Client: How can a small helical binder cover oily side chains on a helical target without stranding the charged and polar groups beside them? My target is the flagellar protein FlgN from Anaerolineae, possibly just one domain of it.

Target: MSTLPIPMLEELKHILSGEIEDYRQLLFLTQHERAALQSGSLIELMATTQDKTHLLQQLTESSRSRQQIGTKLAETAKLPSEASLADLLPFCDETIGQTLNSLRQEFITLAQQLHSLNQENRLLLQTELARINATVNYLLPDISLSAGYSVQGAAAPSSPAPAAGNVLDCHI

Starting binder: MEKVMKKISKLIFKAGDMFSKNDFDKKKIKEIIKELEEILKDNPEFKVLGQVSEGIEILKGVLKF

Consultant: Burying nonpolar surface generally helps, while burying a charge without a partner is costly, so each replacement has to suit its neighbors. Every structure and outcome here comes from prediction, with nothing measured.

Client: What about L to Y at position 63? This leucine, in the binder's fourth helix, only grazes target S84.

Consultant: The variant ranks worse, so the starting design remains the current lead. No reliable pose emerges. The larger ring may fit poorly beside the target's loop, but that is a guess.

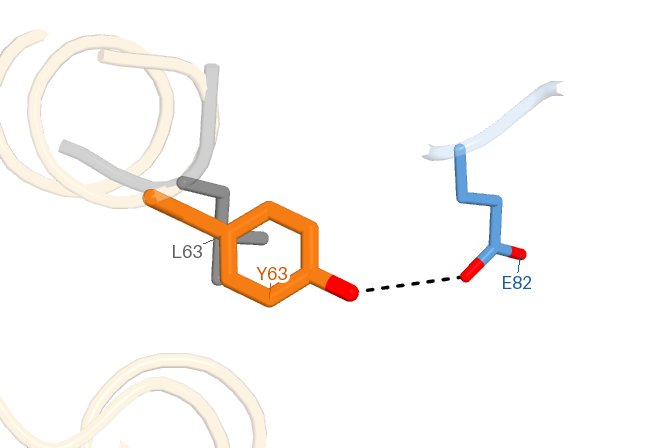
L to Y at position 63 near target E82, with the old side chain gray, the new one orange and target residues blue, as in every close-up. Throughout, dashed lines are the polar contacts of just the one model drawn; some don't hold up in repeat predictions, and the text doesn't count them.

Client: And F to K at position 65? This terminal residue rests against target L16, I20, R66, R104 and F107, and its backbone hydrogen-bonds to A86 and R104.

Consultant: The calculation strongly disfavors it, and the lead stands. The binder cannot be placed with confidence. Lysine probably fills the oily pocket poorly while bringing positive charge near the target's arginines.

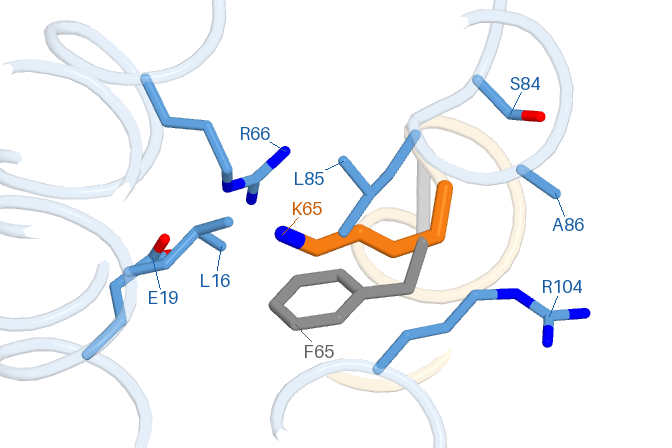
F to K at position 65, laid onto the earlier pose among target L16, R66 and R104.

Client: Take E to L at position 57 with K to R at position 64, both in the fourth helix. The glutamate brushes target Y23, L59, T60 and S63. The lysine lies against target Q67 and shares a backbone hydrogen bond with L85.

Consultant: This ranks better and becomes the current lead. Binder L57 packs against target L59, while binder R64 keeps the backbone bond and meets target E82. Leucine plausibly suits an oily neighbor and arginine an acidic one, but the credit cannot be divided.

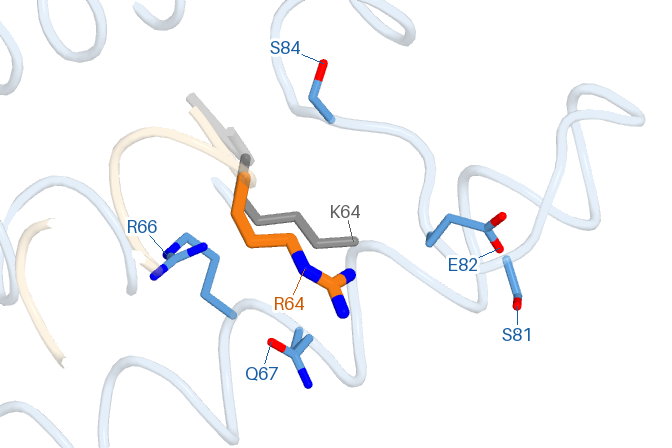
K to R at position 64, with target Q67, S81 and E82.

Client: What of E to I at position 54 with F to K at position 65? The glutamate touches target L26 and L56, forms a salt bridge with K52 and hydrogen-bonds to N118. The phenylalanine occupies its pocket.

Consultant: The pair ranks worse and is dropped. The binder adopts a different pose, with its I54 against target E33, L45, T49 and L125 and its K65 lacking a steady partner. Losing the ring may explain the move, so this says little about isoleucine itself.

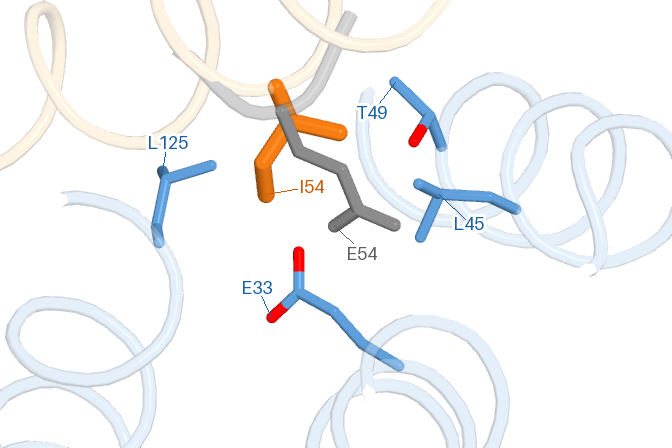
E to I at position 54 near target E33, L45, T49 and L125, with the old binder laid onto the new pose.

Client: Consider S to D at position 9 with F to V at position 24. The first-helix serine hydrogen-bonds to target R122, and the loop phenylalanine skims target I108.

Consultant: The ranking is essentially unchanged, and so is the lead. Binder D9 forms a salt bridge with target R122, but V24 finds no lasting contact, and binder F19 and N22 lose hydrogen bonds to target Q112. Gains and losses may cancel.

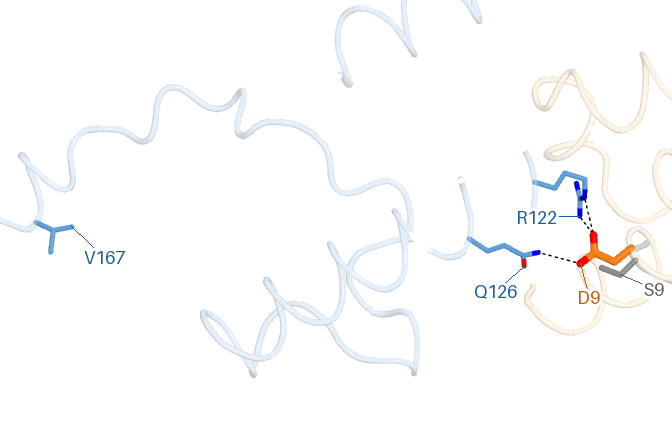
S to D at position 9, with target R122 and Q126.

Client: How about E to Q at position 2 with L to Y at position 63? The glutamate has no steady partner, and the leucine just reaches target S84.

Consultant: The calculation disfavors this variant, so it is set aside. Binder Q2 stays uninvolved, and Y63 only brushes target E82 and S84. Tyrosine is the likelier cause given its showing alone, though the contacts do not say why.

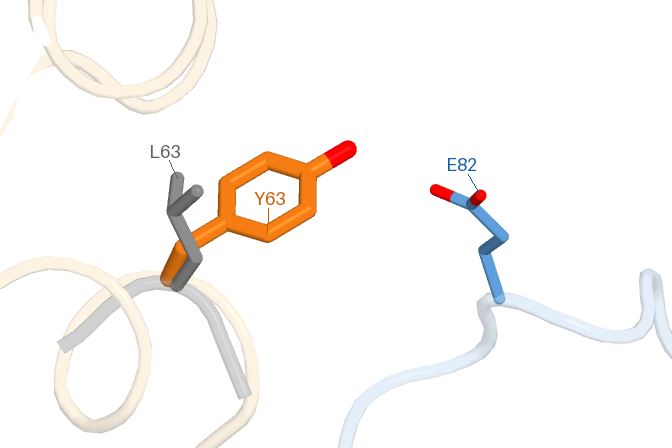
L to Y at position 63, beside target E82.

Client: Suppose F to H at position 19 comes with R to N at position 64. The first-helix ring covers target A111, Q112 and H115, with a backbone hydrogen bond to Q112. The arginine touches target E82 and bonds to L85 through its backbone.

Consultant: That ranks worse than the current lead, which stays. Binder H19 loses target Q112, and N64 retains only the backbone bond. Binder G16 and N22 also lose hydrogen bonds. Either the more polar ring or the shorter reach could be responsible.

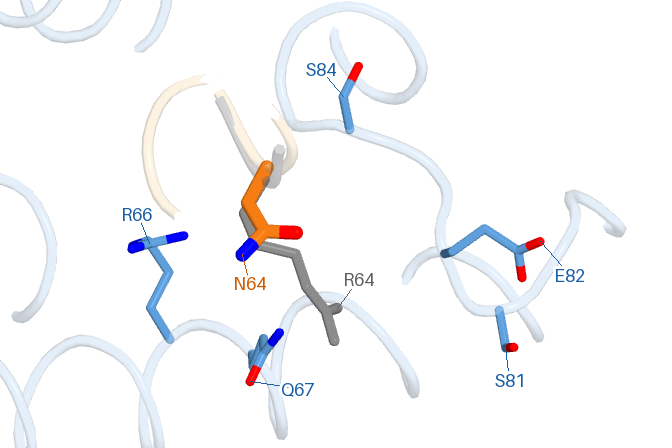
R to N at position 64, with target R66, Q67 and E82.

Client: What about E to L at position 54 alone? That glutamate sits against target L26 and L56, with its salt bridge to K52 and hydrogen bond to N118.

Consultant: The calculation strongly favors it, making it the current lead. Binder L54 packs against target L26, L56 and N118. Elsewhere, binder I8 and L49 reach target R122 and L125 respectively, and binder K30 pairs with target E82. The salt bridge apparently does not repay the cost of holding a charge between leucines.

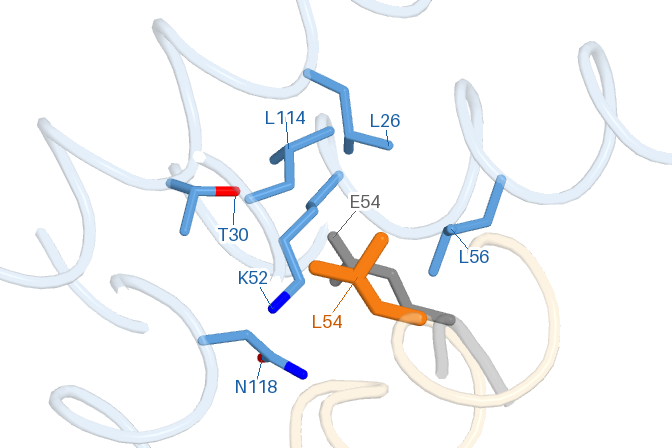
E to L at position 54, among target L26, K52, L56 and N118.

Client: And G to L at position 61? This fourth-helix glycine makes only glancing contact with target F107.

Consultant: It ranks worse and is not kept. The leucine does pack against target Y23 and F107, so the contacts alone do not explain the result. Perhaps glycine lets the helix settle closer.

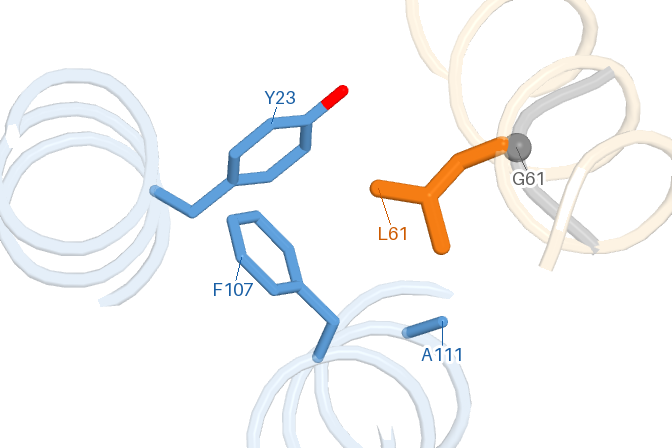
G to L at position 61, facing target Y23, F107 and A111.

Client: Take F to L at position 19 with I to R at position 58. The ring covers target A111, Q112 and H115, and the isoleucine meets target A111 and L114.

Consultant: This ranks far worse, leaving the lead in place. No trustworthy pose is found. Arginine probably forces a charge into a nonpolar patch, although losing the ring may also contribute.

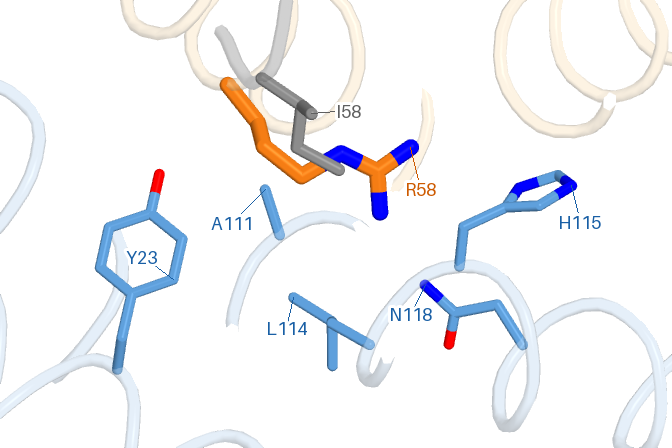
I to R at position 58, near target A111, L114 and H115.

Client: What of S to E at position 9 with Q to F at position 51? The serine hydrogen-bonds to target R122. The fourth-helix glutamine lies against R122 and hydrogen-bonds to target E33, N118 and N121.

Consultant: The pair is favored and becomes the current lead. Binder E9 forms a salt bridge with target R122 and a hydrogen bond to Q126. Binder F51 covers target N118 and R122, keeping its backbone bond to N118. Binder M5 and F13 also reach that arginine, while I8 and L49 lose their contacts. Arginine can accept both an acid and a flat ring, so either replacement may help.

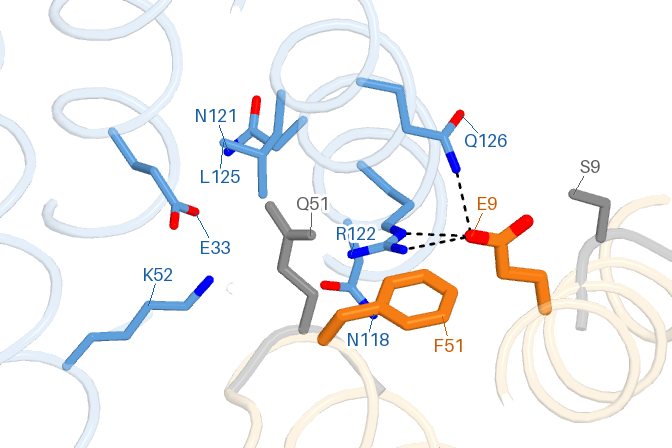
Q to F at position 51 and S to E at position 9, around target N118, R122 and Q126.

Client: Consider G to L at position 61 with R to E at position 64. The glycine grazes target F107. The arginine touches target E82 and hydrogen-bonds to its backbone, besides the backbone link to L85.

Consultant: The variant is heavily disfavored and discarded. The pose shifts, with binder L61 against target Y23, F107 and A111, and binder E64 turning to target R66 and Q67. Binder M5 and F13 lose target R122, suggesting that local gains disturb the fit elsewhere.

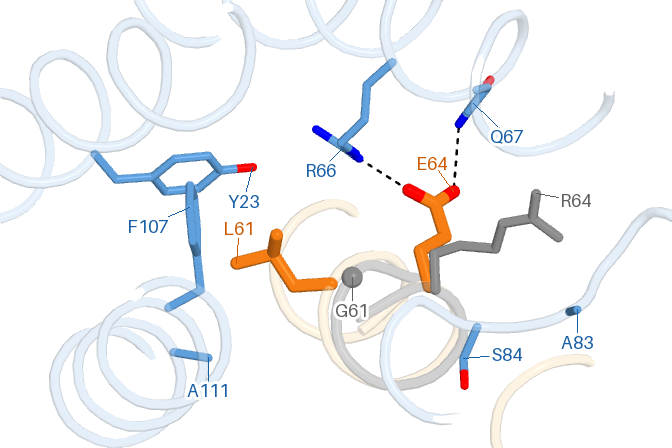
R to E at position 64 and G to L at position 61, with target Y23, R66, Q67 and F107.

Client: How about F to V at position 51? The ring lies over target N118 and R122.

Consultant: It ranks far worse, so phenylalanine stays. Valine keeps the backbone bond and touches target R122, but stops packing against N118. Binder F13 loses target Q119 and R122, and binder E9 loses target Q126. The broad ring seems to support this whole cluster.

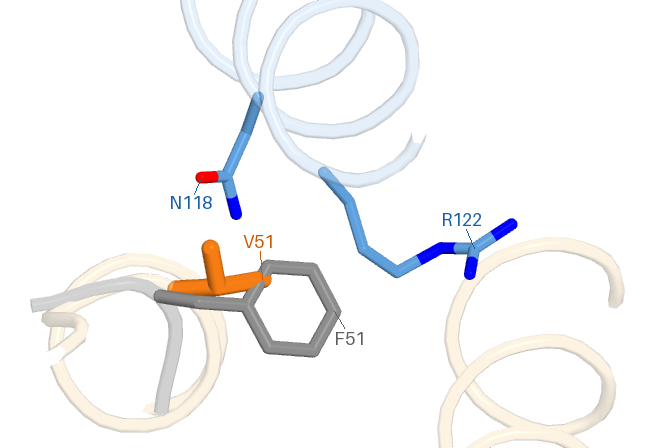
F to V at position 51, beside target N118 and R122.

Client: And K to R at position 7 with F to M at position 65? The lysine has no stable contact, and the ring sits among target L16, R66, R104 and F107.

Consultant: The calculation disfavors them, and neither carries forward. Binder R7 finds no partner. Binder M65 keeps the backbone bonds and gains target I108 but loses L16. A flexible chain may fill the pocket less well than a ring.

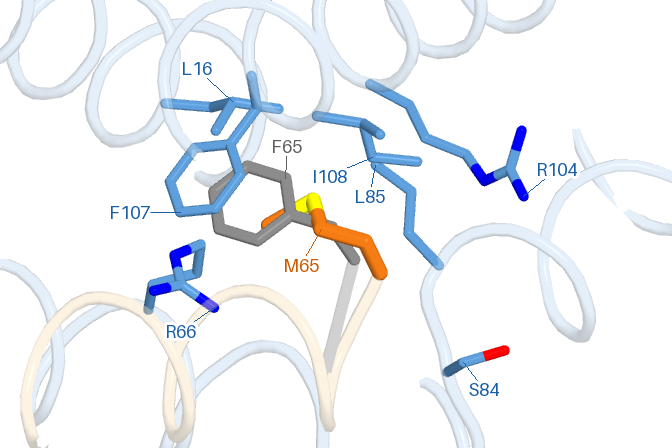
F to M at position 65, among target L16, R104, F107 and I108.

Client: Suppose D to E at position 17 joins R to E at position 64. The aspartate holds nothing steadily, and the arginine engages target E82 and L85.

Consultant: This ranks worse, and the lead holds. Binder E17 remains free. Binder E64 gives up target E82 for a salt bridge with R66 and hydrogen bonds to S63 and Q67. Binder F13 again loses target R122, so the new bonds may come at the expense of the wider fit.

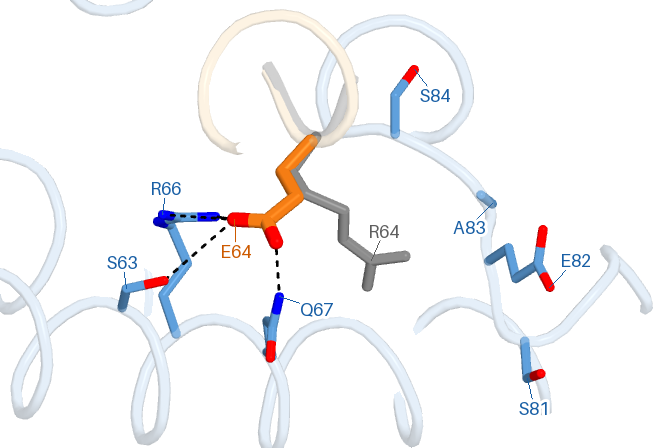
R to E at position 64, with target S63, R66, Q67 and E82.

Client: What about F to Y at position 65? The phenylalanine still contacts target L16, R66, R104 and F107.

Consultant: The two rank about equally, and phenylalanine is retained. Tyrosine keeps the backbone bonds, packs against target L16, I20, R104 and F107, and hydrogen-bonds to E19. The ring appears to matter, with the hydroxyl adding no clear advantage.

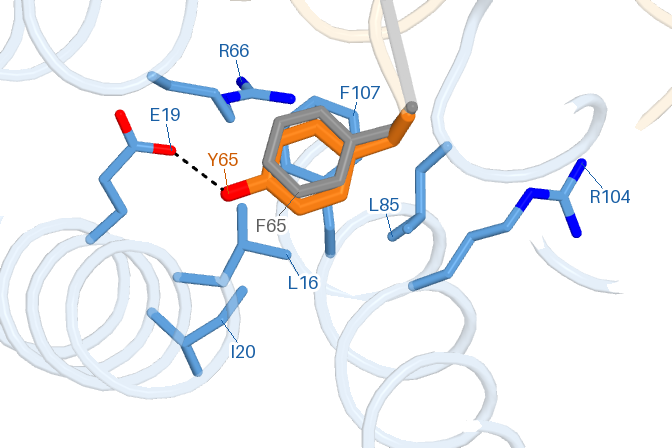
F to Y at position 65, with target L16, E19, I20 and F107.

Client: Which design comes out best overall?

Consultant: The one carrying S to E at position 9, Q to F at position 51, E to L at positions 54 and 57, and K to R at position 64. It ranks far better than the start, with a confidently predicted interface.

Final binder: MEKVMKKIEKLIFKAGDMFSKNDFDKKKIKEIIKELEEILKDNPEFKVLGFVSLGILILKGVLRF

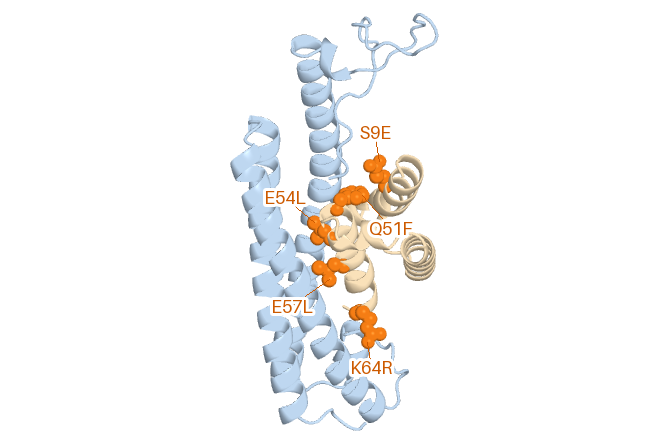
The final complex, with the target pale blue, the binder pale orange and the side chains that differ from the start as orange spheres.

Client: So what does this target want from a binder?

Consultant: The predictions favor a nonpolar face on the binder's fourth helix, with aromatic rings at either end. The clearest preferences are leucine at position 54 against target L26 and L56, phenylalanine at 51 over target N118 and R122, and phenylalanine or tyrosine at 65 beside target L16 and F107.

Less certainly, since these positions change only in pairs, they favor glutamate at 9 for target R122, phenylalanine at 19 over target H115, leucine at 57 against target L59, isoleucine at 58 against target L114, and arginine at 64 toward target E82.

They argue against charge in the oily patches at binder positions 54 and 65, and probably 58, as well as valine at 51, leucine in place of glycine at 61 and tyrosine at 63. An added contact or salt bridge is favored only when the rest of the interface still fits.